Shaping a minibinder against a HAD hydrolase-like protein

A phenylalanine sits on a helix of our target, the HAD hydrolase-like protein from Paucilactobacillus, offering an aromatic ring amid many charged side chains. Our starting design, a 66-residue minibinder, lies across this surface. Every structure and binding outcome here comes from computer prediction rather than measurement.

Target sequence: MANLFFDFDGTIADSEPGIVNSLKYAVAELEMKELTESEYRTFIGPPIYDSVNLHYPELNDDQVQEAVQVYHERYVTVGKFDLRIFDELESTLQELKTMGNKLYTASAKPVDVLTEILEHFNLAQYFDGIYGATDEFPAKTEILKHAMEMTGSTKSDSVLIGDTMNDINGGQNNGVKTIGVTYGFGEVNGATMIVNSPSEIISAVREMF

Starting design: MKLTIEEYAEKYVAKRAEQYKRGESLTADPTPEERKAMTKEQRRELLRIMEEQFEKWLKDNGYLNQ

That phenylalanine is the target's F81, and binder F54, E55 and L58 rest against it. The binder's third helix also runs past target E73, T77 and K80, while the loop after its first helix meets target Y25, R74 and D82. Each candidate is made from, and compared with, the best design so far, which we call the working design. Mutations are always in the binder.

Problem. Is the target predicted to be bound less tightly after E55→A/L58→M?

Solution. Yes, less tightly. In the third helix, E55 forms a salt bridge with target K80, and both E55 and L58 lie against target F81. The candidate cannot be placed on the target with confidence. Alanine gives up the charge and methionine is more flexible than leucine, so either could be responsible. We keep the starting design.

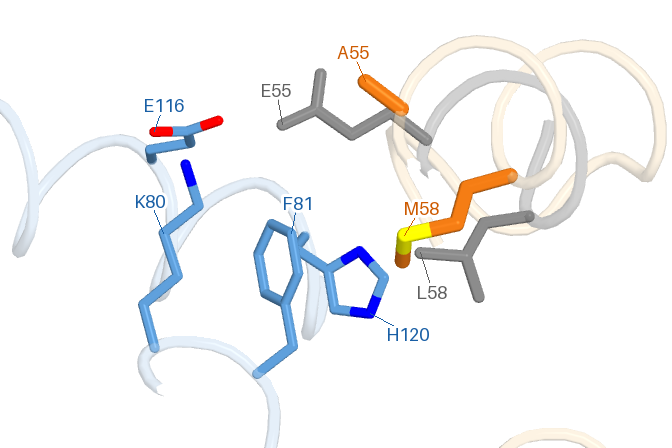
E55→A/L58→M near target K80, F81, E116 and H120, with old side chains gray, new ones orange and target residues blue. Here and below, any dashes link polar atoms that lie close in one sampled model; some don't hold up in repeat predictions, and the text doesn't count them.

Problem. How does Y20→F fare against the working design?

Solution. It fares worse in the prediction. Y20, in the first helix, only grazes target F81 and H120, yet without its hydroxyl the binder has no reliable modelled position. Such faint contacts do not explain the setback, and the tyrosine stays.

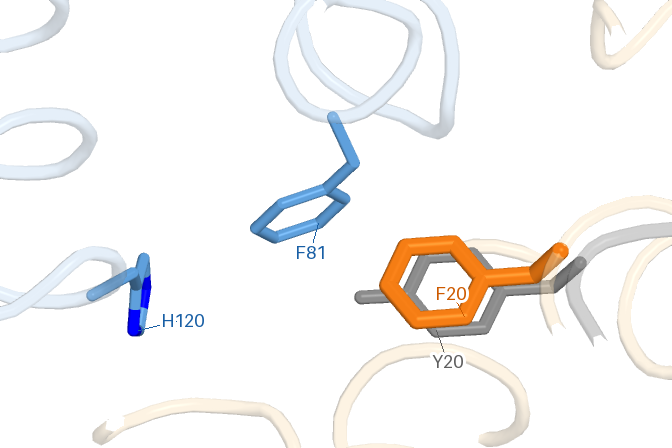
Y20→F beside target F81 and H120.

Problem. Which label fits R22→N/Q53→M: beneficial, detrimental or neutral?

Solution. Beneficial, by prediction. Position 22 in the first helix and position 53 in the third make no lasting contact with the target, before or after. The contacts therefore offer no explanation, and we cannot divide the credit. Both mutations enter the working design.

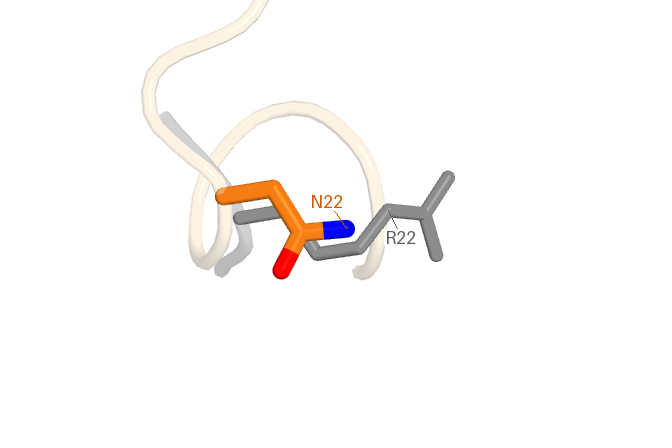
R22→N, with no target residue near enough to be drawn.

Problem. Should we expect a looser hold on the target after L26→V/R35→F?

Solution. Yes, the predicted hold is far looser. Loop residue L26 hydrogen-bonds through its backbone to target R74 and D82 and nestles against target V78, F81 and D82. R35, in the second helix, leans on target Y25 and pairs with target E29. No dependable complex emerges for the candidate. Valine has less reach and phenylalanine cannot form a salt bridge, so both are suspects, and we take neither.

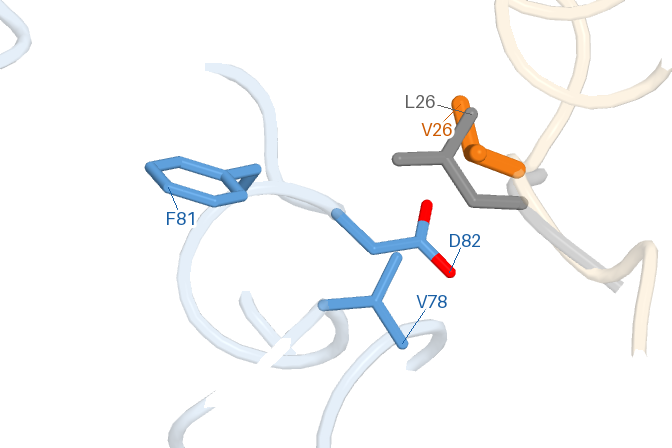
L26→V near target V78, F81 and D82, with the variant laid onto the earlier design's pose.

Problem. How does Y20→F/E51→R compare with the working design?

Solution. It is predicted to fare far worse. Position 20 brushes target F81 with either ring. E51, in the third helix, touches target T77 and forms a salt bridge with target K80; arginine keeps the touch but loses the bridge. Elsewhere, binder F54 reaches target V78 while binder K36 parts from target E31. Putting a positive charge near a lysine plausibly hurts, though two mutations share this result. Both are dropped.

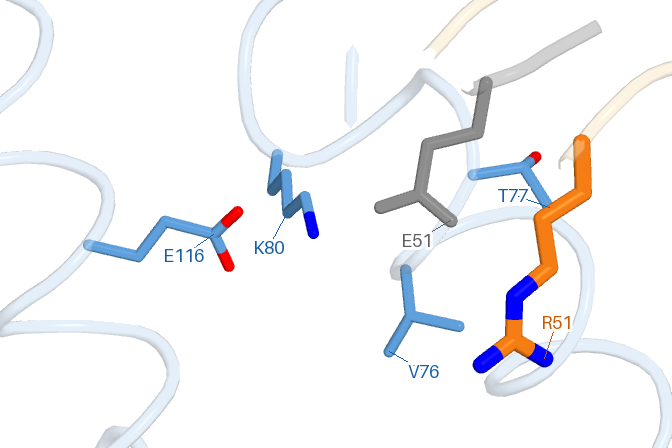
E51→R among target V76, T77, K80 and E116.

Problem. Is Y20→F alone beneficial, detrimental or neutral, now that N22 and M53 are present?

Solution. Detrimental, as computed. The ring still just skims target F81, but binder L26 loses contact with that residue and binder E55 loses its bridge to target K80, so the harm may be indirect. The setback is smaller than the last, suggesting that E51→R added a cost of its own. We retain Y20.

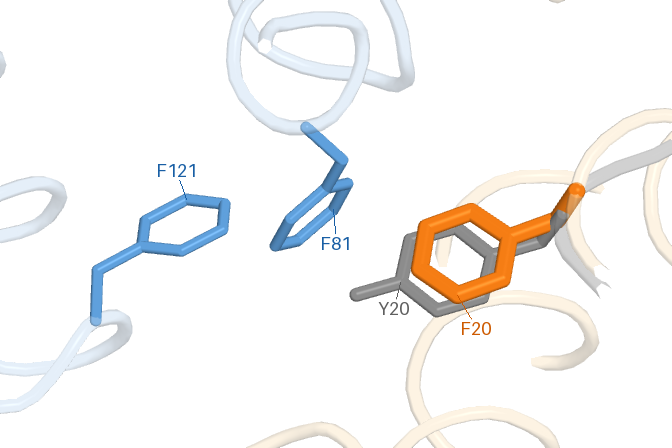
Y20→F beside target F81 and F121.

Problem. Will the modelled binding be less tight after E51→D?

Solution. Yes, less tight. Aspartate keeps the negative charge and the contact with target T77, but it is one carbon shorter, and the bridge to target K80 disappears. So does the bridge from binder E55 to the same lysine. Charge apparently needs enough reach to be useful, and E51 stays.

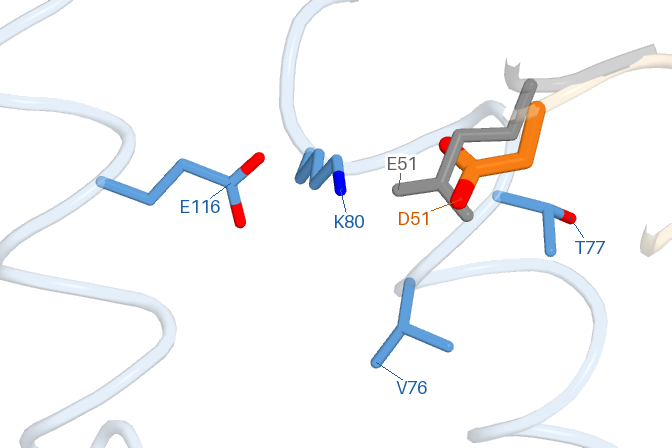
E51→D among target V76, T77, K80 and E116.

Problem. Briefly, how does E51→V fare?

Solution. Far worse, in the prediction, and where the binder sits becomes uncertain. Valine has no charge to offer target K80, and its branched side chain is less comfortable in a helix. Removing glutamate's like-charge proximity to target E116 does not seem to compensate. We discard the candidate.

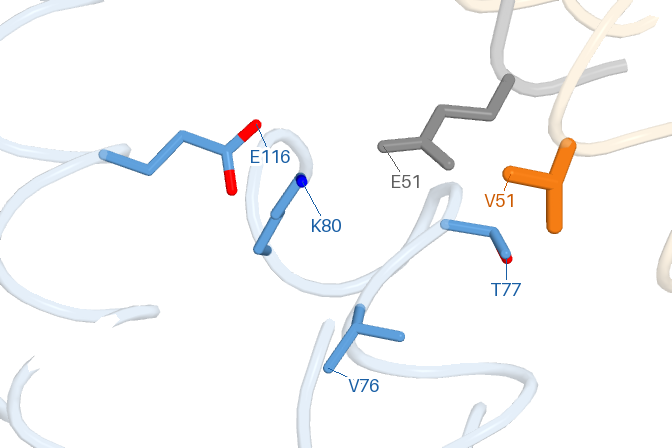
E51→V among target V76, T77, K80 and E116.

Problem. Would you call R16→Y beneficial, detrimental or neutral?

Solution. The predicted effect is beneficial. R16, in the first helix, rests on target V78 but brings its positive charge close to target R74. Tyrosine keeps the V78 contact without the like charge, which is the likely advantage. Binder F54 also reaches target V78, although binder L26, R35 and K36 loosen from target F81, Y25 and E31, respectively. Y16 joins the working design.

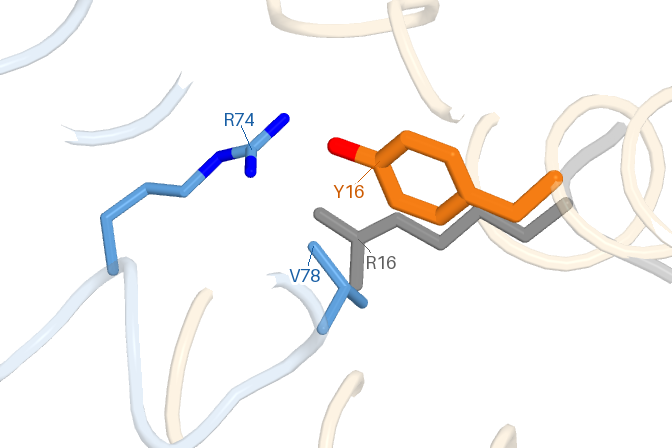
R16→Y beside target R74 and V78.

Problem. With Y16 in place, is weaker binding predicted after E51→D?

Solution. Yes, far weaker. Again aspartate touches target T77 without bridging to target K80. Binder R35 takes up contact with target Y25 as binder D29 lets it go. Losing the same bridge in a different background strengthens the inference that glutamate's length matters, so we keep it.

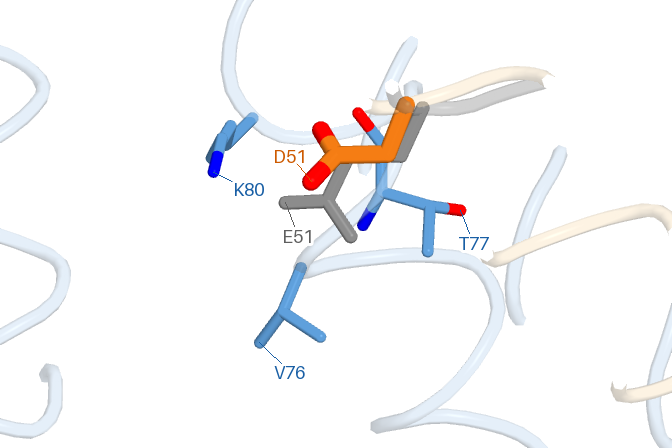
E51→D near target V76, T77 and K80.

Problem. How does L26→N/L47→M measure up to the working design?

Solution. It fares far worse in the computation. N26 keeps the backbone hydrogen bonds to target R74 and D82 and adds another to target N21, but no longer covers target V78. In the third helix, L47 lies against target Y25, E73 and T77, with a backbone hydrogen bond to T77; methionine loses that bond and the E73 contact. Binder Y20 newly engages target R84, and binder M50 replaces F54 against target V78. The added polar contacts seem not to repay the lost leucine packing, though neither mutation is isolated. Both leucines stay.

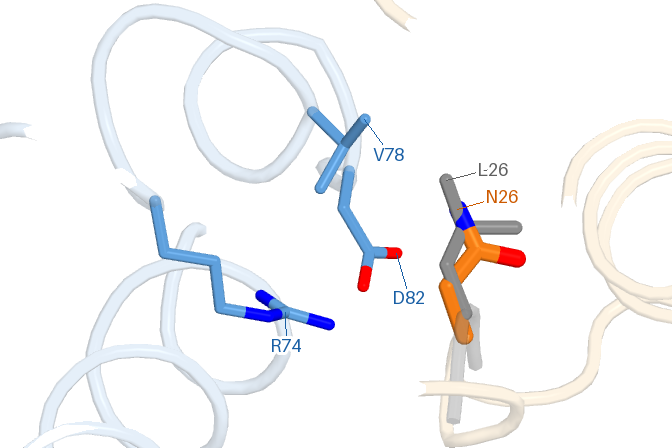
L26→N near target R74, V78 and D82.

Problem. Choose a label for D29→I/L47→D: beneficial, detrimental or neutral.

Solution. Strongly detrimental, by prediction, with no trustworthy placement on the target. Loop residue D29 lies against target Y25 and forms a salt bridge with target R74, which isoleucine cannot do. Aspartate at 47 puts a negative charge where leucine touched target Y25, T77 and the acidic E73. Either mutation could be enough, and we leave both behind.

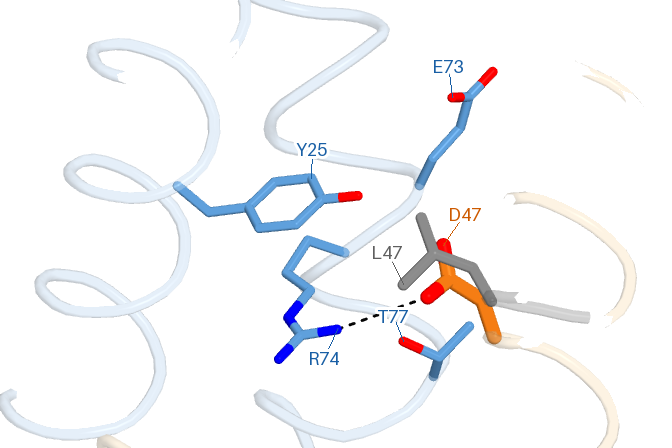
L47→D among target Y25, E73, R74 and T77.

Problem. Is the target expected to be held less tightly after E24→F/R35→Y?

Solution. Yes, much less tightly in the prediction. At loop position 24, a glancing contact with target D82 becomes one with target R84. R35 currently only skirts target Y25, A28 and E29, whereas tyrosine settles against Y25. Binder L47 gains contact with target R74, but binder D29 leaves target Y25 and binder F54 leaves target V78. The new ring contact may come at its neighbours' expense. The working design is unchanged.

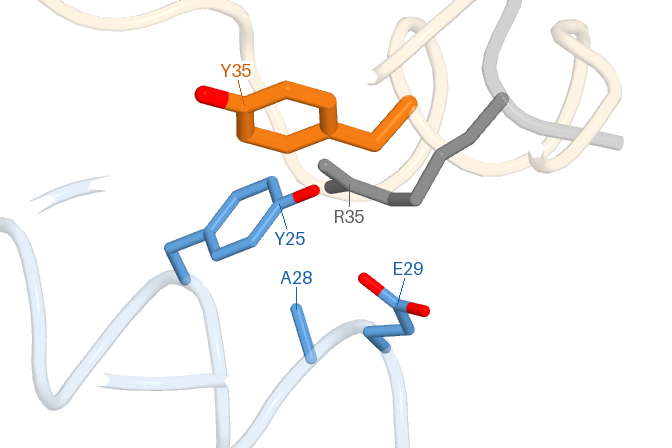
R35→Y near target Y25, A28 and E29.

Problem. And how does R35→Y fare by itself?

Solution. Far worse, as modelled, so this mutation suffices for a large loss. Tyrosine again meets target Y25, and binder D29 again withdraws from it. Binder K40 loses its bridge to target E66, and binder R43 its packing against target E29. New hydrogen bonds, from binder Y20 to target R84 and binder E55 to target H120, do not rescue the candidate. A flexible positive side chain probably suits this acidic edge better than a ring, and R35 stays.

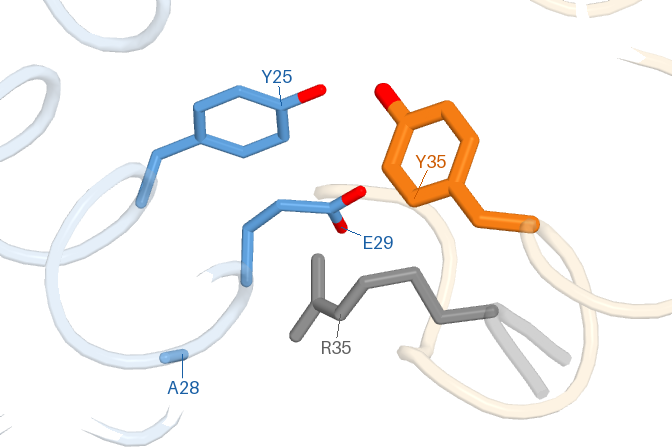
R35→Y alone, near target Y25, A28 and E29.

Problem. Is K11→I/Y20→F beneficial, detrimental or neutral?

Solution. Beneficial, the prediction says. Position 11, in the first helix, has no persistent target contact with either residue, and F20 only grazes target F81 and R84. The differences lie elsewhere: binder Y16 hydrogen-bonds to target R74, binder S25 meets target P17, and binder R35 returns to target Y25, while binder F54 leaves target V78. Since Y20→F was unfavorable earlier, its effect may depend on I11 or Y16, or K11→I may outweigh it. We carry both forward.

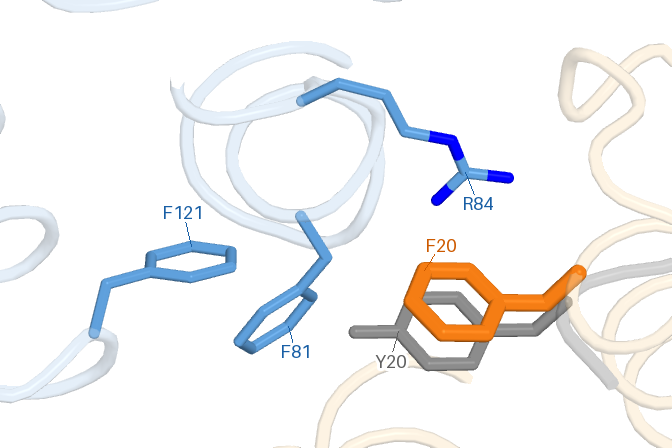
Y20→F near target F81, R84 and F121.

Problem. Does predicted binding slacken after G23→Y/R43→H?

Solution. Yes, it is less tight. Tyrosine at loop position 23 makes fuller contact with target R84 than glycine does. R43, in the third helix, forms a salt bridge with target E29; the shorter, mostly neutral histidine instead touches and hydrogen-bonds to target Y25. Binder E51 draws closer to target K80, but binder Y16 loses its bond to target R74, and binder R44 and L47 lose packing against target E73 and Y25, respectively. The missing bridge or glycine's lost flexibility could be to blame. Neither mutation is kept.

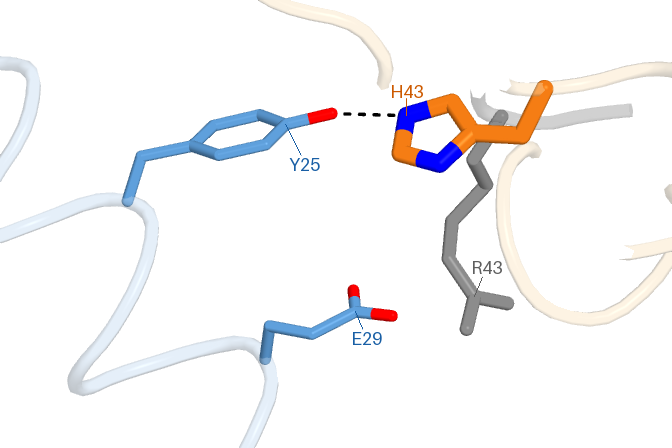
R43→H beside target Y25 and E29.

Problem. How does R44→Y fare against the working design?

Solution. It is predicted to fare better. R44, in the third helix, both lies against target E73 and forms a salt bridge with it. Tyrosine keeps the packing and gives up the bridge. Perhaps a broad ring covers the glutamate's carbon chain well and this charge pair was worth little, though the contacts alone do not explain the gain. We adopt Y44.

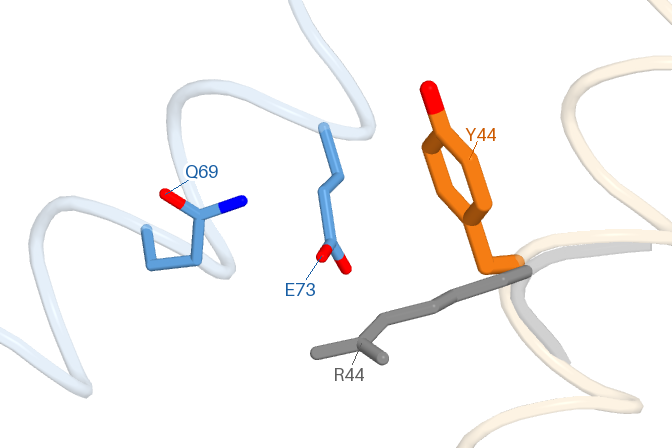
R44→Y beside target Q69 and E73.

The best design overall carries K11→I/R16→Y/Y20→F/R22→N/R44→Y/Q53→M. It is predicted to be far better than the start, and its interface is modelled with confidence.

Final design: MKLTIEEYAEIYVAKYAEQFKNGESLTADPTPEERKAMTKEQRYELLRIMEEMFEKWLKDNGYLNQ

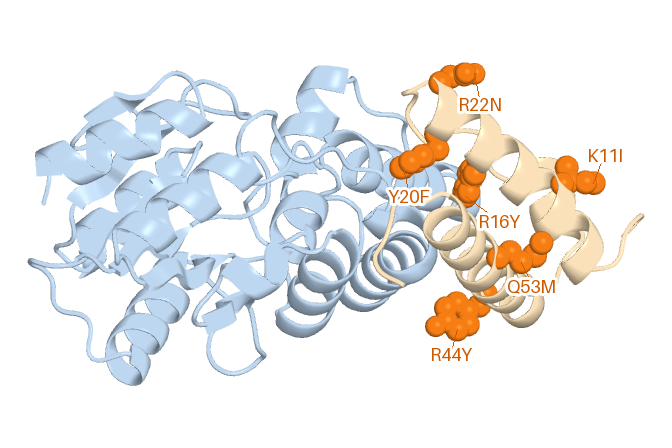
The final complex, with the target pale blue, the binder pale orange and side chains that differ from the start as orange spheres.

What, then, does this target want? The predictions favor a hydrophobic core of contacts: binder F54, L58 and L64 around target F81, and binder L47 across target Y25, E73, R74 and T77. They favor keeping binder L26, whose backbone bonds to target R74 and D82, although both leucines 26 and 47 were only changed alongside other mutations. Tyrosine is preferred to arginine at binder 16, by target R74 and V78, and at binder 44, by target E73. At the binder's tail, N65 adds hydrogen bonds to target E119, H120 and N122, untested by mutation.

Around that core, the predictions favor opposite charges that can reach each other. The clearest case is glutamate at binder 51 for target K80, supported by binder D29 for target R74, binder R35 and R43 for target E29, and binder K36 for target E31. They disfavor shortening, neutralizing or reversing the charge at binder 51, putting a ring at binder 35, and placing a positive charge at binder 16 beside target R74. Positions at the fringe or away from the interface can also shift the predicted outcome, so judge each mutation in the design that carries it.